# Substitutions in a minibinder against a fungal peptidase S26 protein

The target is a peptidase S26 domain-containing protein from Agaricomycetes, and the binder is a helical miniprotein of 79 residues.

Target sequence: MIPSSWLHLARPAIKNVGLACLHLINFGVALHLFKENVGGLCFMSGPSMLPTLDASGELVLESILPHRLFPNKLGRGELITLTSPLDPSRVVCKRVLGFPGDVICVDPTGLTAHSTEHVIVPKGHIWVVGDNAAWSRDSREYGPVSMALVRGRIAARIYPLSRFTVFSKDATYIE

Starting binder sequence: MSPFYAEADDPEDRKKAREELEYLISQGKTAEEIVEYFMENFPGIGELLDSILYNFNFMMKRGRATEKDLLENWLRLLA

Folding the sequences together gives this model.
Amino acid sequence: MIPSSWLHLARPAIKNVGLACLHLINFGVALHLFKENVGGLCFMSGPSMLPTLDASGELVLESILPHRLFPNKLGRGELITLTSPLDPSRVVCKRVLGFPGDVICVDPTGLTAHSTEHVIVPKGHIWVVGDNAAWSRDSREYGPVSMALVRGRIAARIYPLSRFTVFSKDATYIE
Amino acid sequence: MSPFYAEADDPEDRKKAREELEYLISQGKTAEEIVEYFMENFPGIGELLDSILYNFNFMMKRGRATEKDLLENWLRLLA
Repeated sequence: MIPSSWLHLARPAIKNVGLACLHLINFGVALHLFKENVGGLCFMSGPSMLPTLDASGELVLESILPHRLFPNKLGRGELITLTSPLDPSRVVCKRVLGFPGDVICVDPTGLTAHSTEHVIVPKGHIWVVGDNAAWSRDSREYGPVSMALVRGRIAARIYPLSRFTVFSKDATYIE
Repeated sequence: MSPFYAEADDPEDRKKAREELEYLISQGKTAEEIVEYFMENFPGIGELLDSILYNFNFMMKRGRATEKDLLENWLRLLA
């Protein structure tokens, strides 16, 4: 039990600490909501997007809000983030190659499919590939991916600064 | 994000869904029947299972995966 002489000295400090904690919680919730709904910085690593993204890891700017508002406004050739169909706990980066209605050669190299095999991308799906074909598990293996799995796009590489890049959006195709 | 992520992230709902998945597999249900069940009873998980089934059907048609691989993927999802 706190002695009564300490209560009057402690009340302003307890109130100030309580207010600071509320502001920190509110700020943390605001940052979380911003990152989940608008975008933010994230690390991208792994070999599947070489040479575009370095395998050792780079800090990139992910843009989520435009996709949440206009999910059919994906651009052809755009770098996107998506939930992996093979492991839904993973978010991966791939490049959009095909839109609904496109006729896509499944594997033009012929290594994993006949080089004459083609598929038509169904409605609500896209064809995605990694820039490093040898180390990318993408639509060439598992086929078209639901657009609902798309999280957003990669707008820029921020770090390392020597490789700073803004990834341009090709807006010649909508949907 | 989408509703099916919220269901997949809740430990109690995930445990129930995994138990139901194991039961349906033991009953010899087809993948399509399992998806139909989940669309009625756990719609967020059902949509996720259906999305994965689409990609596994693509792979199975080309000999790159088996129904066993699909079922193991679904079980890992709900682990």

All structures and outcomes described here are predictions from a structural model, and none has been verified by measurement.

The site centers on two stretches of the target, P85 to P88 and R140 to P144, which offer nonpolar surface and exposed backbone. The starting binder lays helix 4 across them, with further contacts from helices 1 and 5. Each mutant is compared with the parent sequence, meaning the best design so far.

## R to L at position 62 and R to N at position 64

The sequence containing these substitutions is predicted to bind more loosely. In the parent sequence, R62 on helix 4 forms a salt bridge with target E117, while R64 in the following loop rests on target T112 and hydrogen-bonds to the backbone of target R140.

The mutant cannot be placed reliably on the target. Leucine has no charge to pair with glutamate, which may explain the loss, though the two substitutions are not tested separately. Neither is kept.

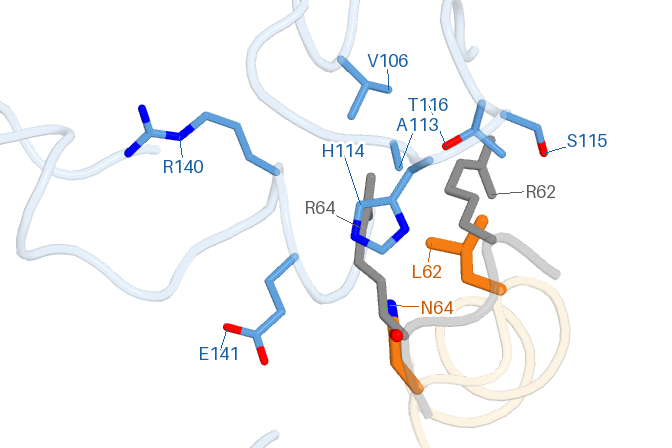
Binder R62 to L and R64 to N, with old side chains in gray, new ones in orange, and target residues including V106, R140 and E141 in blue. Each close-up shows one of several predicted models, with close polar atoms joined by dashes; only those that persist from model to model count as bonds in the text.

## K to A at position 29, I to A at position 52 and N to P at position 55

Predicted binding worsens sharply, and the parent sequence stays. Binder K29 lies in a loop without steady target contact, and I52 only grazes target P85 and P88. Binder N55, within helix 4, sits against target P85 and Y142 and hydrogen-bonds to the backbone of Y142 and P144.

No dependable bound structure emerges. Proline lacks the amide hydrogen a helix needs, so distortion of helix 4 is a plausible cause.

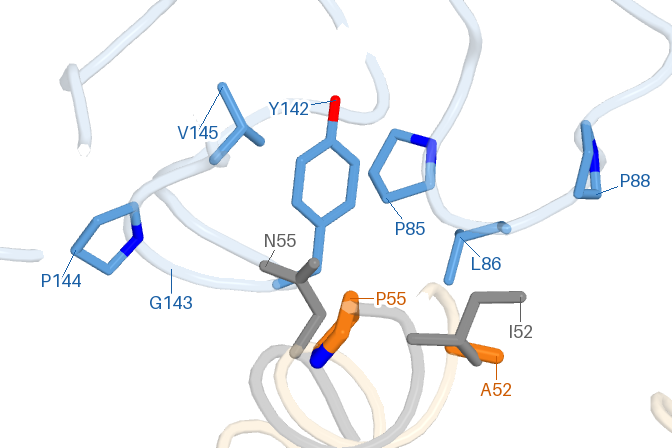
Binder N55 to P and I52 to A, with target P85, P88, Y142 and P144.

## F to P at position 4

This substitution is modelled as favorable for binding and is carried forward. Neither residue makes steady contact with the target here, so contacts do not explain the gain. Position 4 lies at the start of helix 1, where proline is easily accommodated and may help set the local backbone shape.

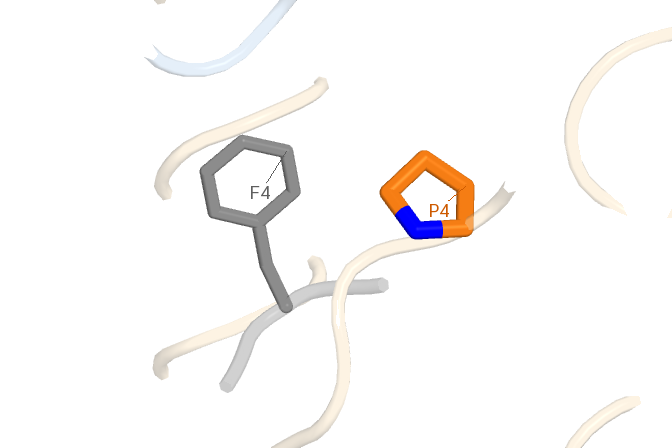
Binder F4 to P, with the old binder laid onto the new pose and no target residue close enough to draw.

## S to G at position 51 and F to W at position 58

With these helix 4 substitutions in place, predicted binding is stronger than for the parent sequence, and both are kept. Binder F58 lies against target V106 and E141 through P144. W58 gives up E141, retains the rest and also reaches target V119 and W127.

Binder S51 hydrogen-bonds to target S146 and leans on L149, whereas G51 only brushes them. Elsewhere, binder Y5 gains hydrogen bonds to target T83 and the L149 backbone, and binder M59 loses target E141. The larger indole probably fills its nonpolar pocket better, but its effect cannot be separated from that of the glycine.

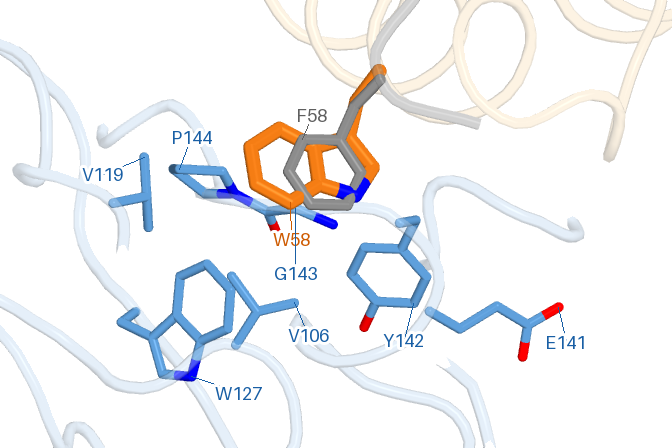
Binder F58 to W among target V106, V119, W127, Y142 and P144.

## N to F at position 55 and M to F at position 59

This mutant is predicted to bind far more loosely and is set aside. In the parent sequence, N55 fits against the target backbone at Y142 and P144, and M59, a helical turn away, covers target L86 and Y142. The mutant has no trustworthy pose. Two rigid aromatic rings may simply be too bulky for this closely fitted face.

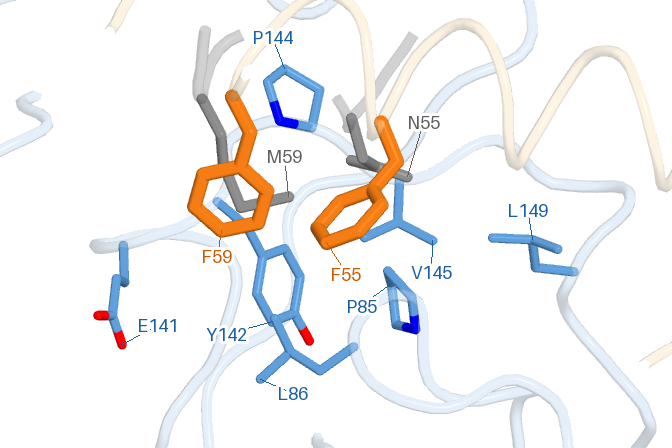
Binder N55 to F and M59 to F, with target P85, L86, Y142 and P144.

## Y to N at position 54, N to Q at position 55 and R to Q at position 64

Computed binding worsens greatly, so none of these is kept. The parent's Y54 lies against target P122, H125 and P144, and its R64 hydrogen-bonds to the target backbone at T112 and E141.

The new contacts cannot be modelled with confidence. Asparagine at 54 probably covers less surface than the ring, and glutamine at 55, though still an amide, may be too long.

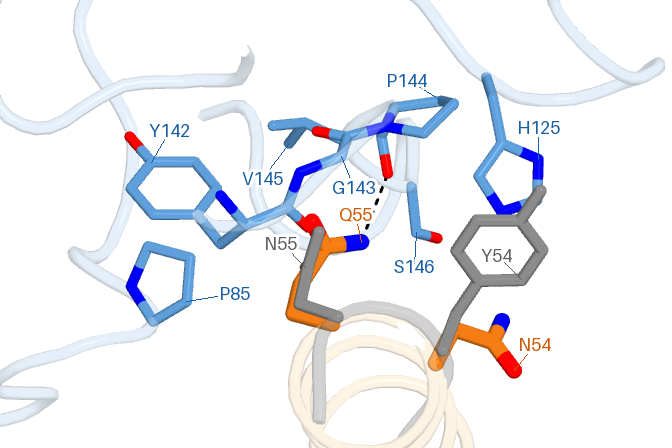
Binder N55 to Q and Y54 to N, with target P85, H125, Y142 and P144.

## D to E at position 9, N to I at position 55 and L to I at position 77

The combination is predicted to be strongly unfavorable and is dropped. Binder I55 still touches target P85 and Y142, but without asparagine's hydrogen bonds. On helix 1, D9 only skims target R151, whereas E9 pairs with target R68 and approaches the like-charged E36. On helix 5, I77 retains leucine's contact with target P88, and R76 gains a salt bridge to target D87.

A branched, nonpolar side chain at 55 may fit poorly against the target backbone, and charge repulsion at 9 could add to the cost.

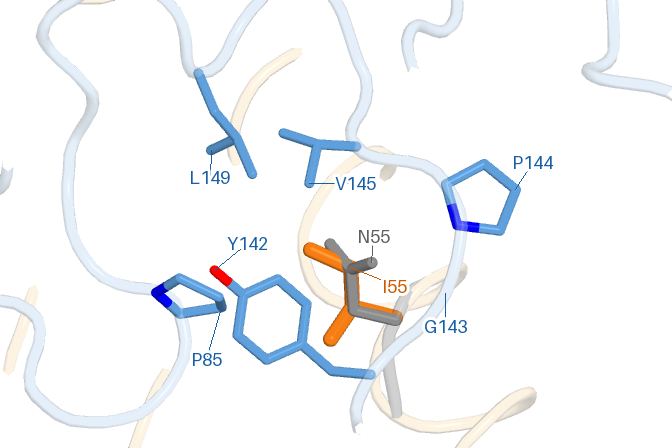
Binder N55 to I, with target P85, Y142 and P144.

## N to S at position 55 and R to L at position 64

With this pair in place, expected binding is about the same as for the parent sequence, which is retained. Binder S55 keeps only target P85, and L64 trades arginine's backbone hydrogen bonds for a faint touch on target E141. Binder R76 gains the bridge to target D87.

The hydrogen bonds from 55 and 64 thus appear dispensable. The earlier losses involving position 55 may owe more to size and shape.

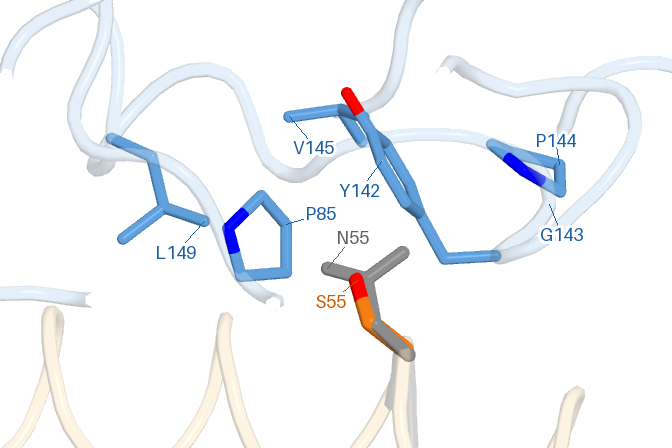
Binder N55 to S, with target P85, Y142 and P144.

## A to E at position 6 and E to K at position 47

The mutant is predicted to bind about as tightly as before and is not adopted. On helix 1, E6 forms a salt bridge with target R68 where alanine has no steady contact. Position 47 on helix 4 only grazes target A148 with either charge. Binder Y5 loses its packing against target T83 and L149, which may offset the new bridge.

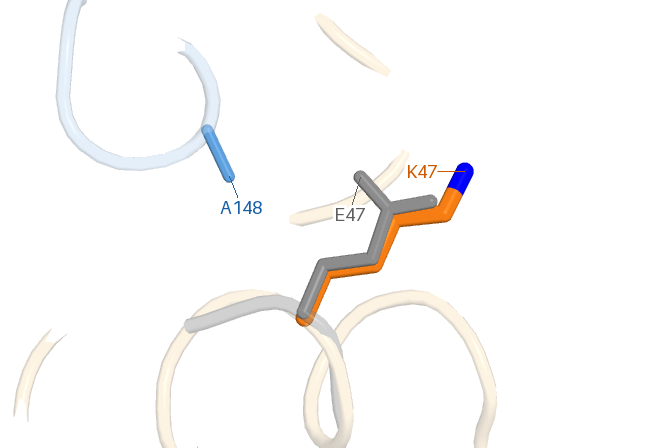
Binder E47 to K beside target A148.

## Y to M at position 5 and R to S at position 64

Predicted binding holds, and the parent sequence stays. Binder Y5 hydrogen-bonds to target T83 and the L149 backbone and lies against R151, while M5 merely brushes target T83 and A148. Binder S64 loses arginine's backbone contacts, and binder L48 picks up target A148. Despite their contacts, Y5 and R64 seem replaceable.

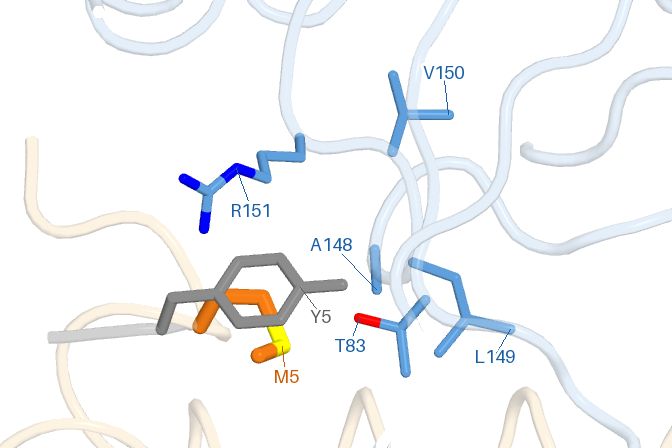
Binder Y5 to M, with target T83, A148, L149 and R151.

## D to L at position 9, L to S at position 48 and F to V at position 56

These substitutions have no clear computed effect and are not kept. Binder D9 and F56 make only marginal contacts, with target R151 and P85 respectively, and their replacements make no steady ones. S48 on helix 4 loses most of leucine's contact with target L149, and binder Y5 also loses contacts. In possible compensation, binder E7 pairs with target R151 and binder I52 settles on target P88.

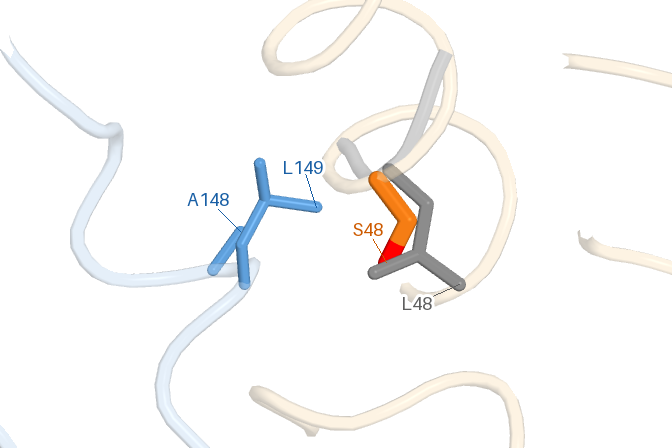
Binder L48 to S beside target A148 and L149.

## K to E at positions 61 and 68

With both charges reversed, modelled binding is about the same, so the parent sequence stands. These positions, on helices 4 and 5, have no steady target contact before or after, which probably explains their tolerance. The bridge from binder R76 to target D87 reappears without an evident benefit.

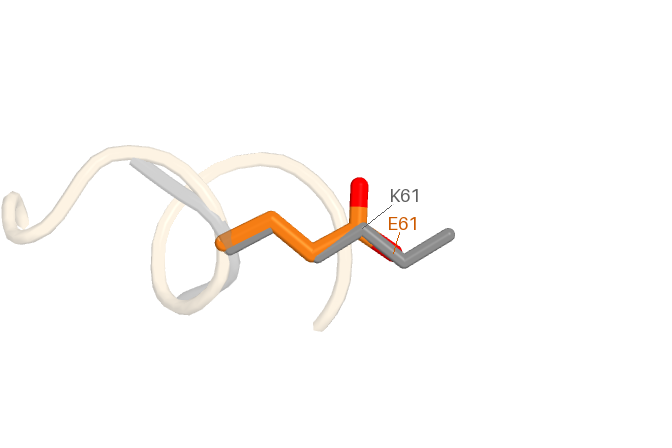
Binder K61 to E, with no target residue close enough to draw.

## L to F at position 48 and R to K at position 62

The sequence containing this pair is expected to bind with similar tightness and is not carried forward. Binder F48 keeps target L149 and adds T83, while binder Y5 loses its hold on T83. Binder K62 preserves the salt bridge to target E117. Set beside the earlier leucine mutant, this suggests that positive charge is what matters at 62.

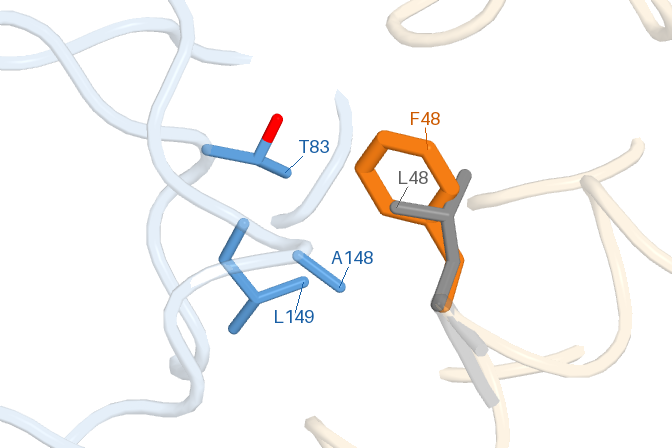
Binder L48 to F, with target T83, A148 and L149.

## P to L at position 3 and N to S at position 55

Binding is predicted to hold, leaving the parent sequence in place. In the binder's N-terminal loop, P3 rests on target R68. L3 has no steady contact, but binder S2 takes over R68 and binder M1 reaches target L69, perhaps balancing the loss. Binder S55 again keeps only target P85.

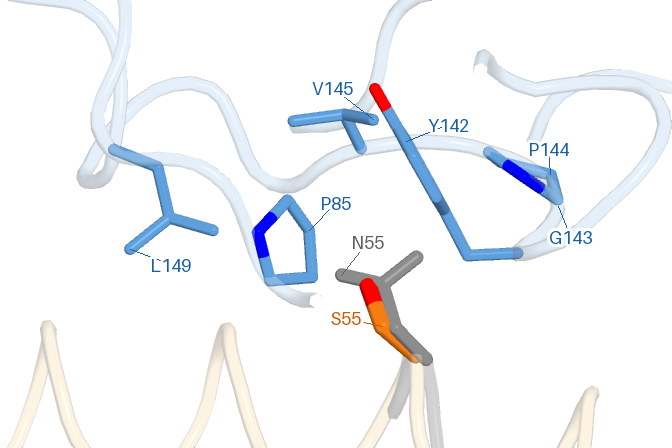
Binder N55 to S, with target P85 and Y142 through V145.

## P to Y at position 3, N to S at position 55 and N to A at position 73

The combination is predicted to be favorable, and all three are kept. Where P3 touches only target R68, Y3 lies against target I64, H67, R68 and R151 and hydrogen-bonds to the R151 backbone. Binder S55 retains target P85. On helix 5, A73 stays on target P88 but loses asparagine's hydrogen bond to the P85 backbone.

Elsewhere, binder D9 pairs with target R151, binder I52 meets target P88, and binder R64 adds a hydrogen bond to the target R140 backbone. Since the other S55 mutants are neutral, tyrosine's broad ring and polar tip are a plausible source of the gain, though A73 may contribute.

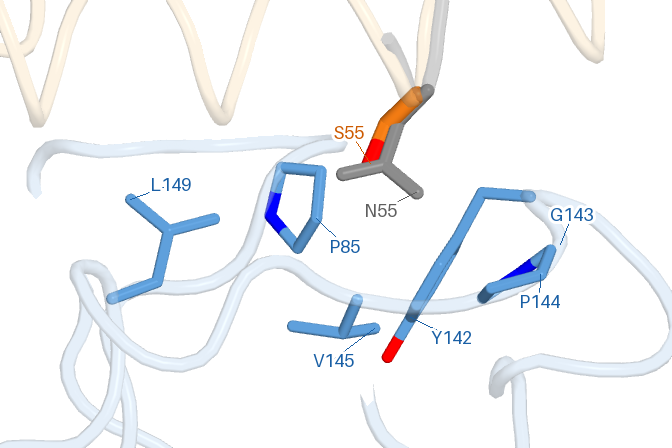
Binder N55 to S, with target P85, Y142, P144 and L149.

## The final design

The best design carries Y3, P4, G51, S55, W58 and A73. It is predicted to bind far better than the starting sequence, and its interface is modelled with confidence.

Final binder sequence: MSYPYAEADDPEDRKKAREELEYLISQGKTAEEIVEYFMENFPGIGELLDGILYSFNWMMKRGRATEKDLLEAWLRLLA

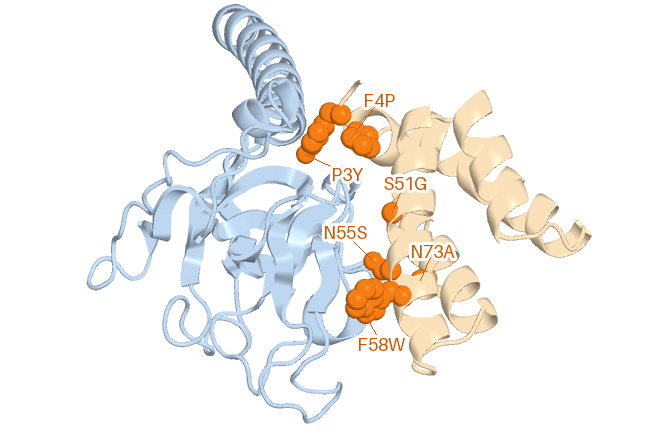
The whole final complex, with the target in pale blue, the binder in pale orange and side chains that differ from the start as orange spheres.

## What this target wants from a binder

The predictions favor an interface carried by helix 4. It has a large aromatic at 58 for the pocket around target V106, V119 and W127, a small polar residue at 55, and a positive charge at 62 facing target E117. Binder Y54 and M59 supply flanking nonpolar contacts, while I52, A73 and L77 cover target P88. Near the N-terminus, the predictions favor proline at 4 and probably tyrosine at 3.

Binder positions 5, 48 and 64 appear more forgiving, and extra peripheral salt bridges do not reliably improve predicted binding. The choices to avoid are an uncharged residue at 62 and, above all, proline or a larger side chain such as F, Q or I at 55, although each of these is seen only alongside other substitutions.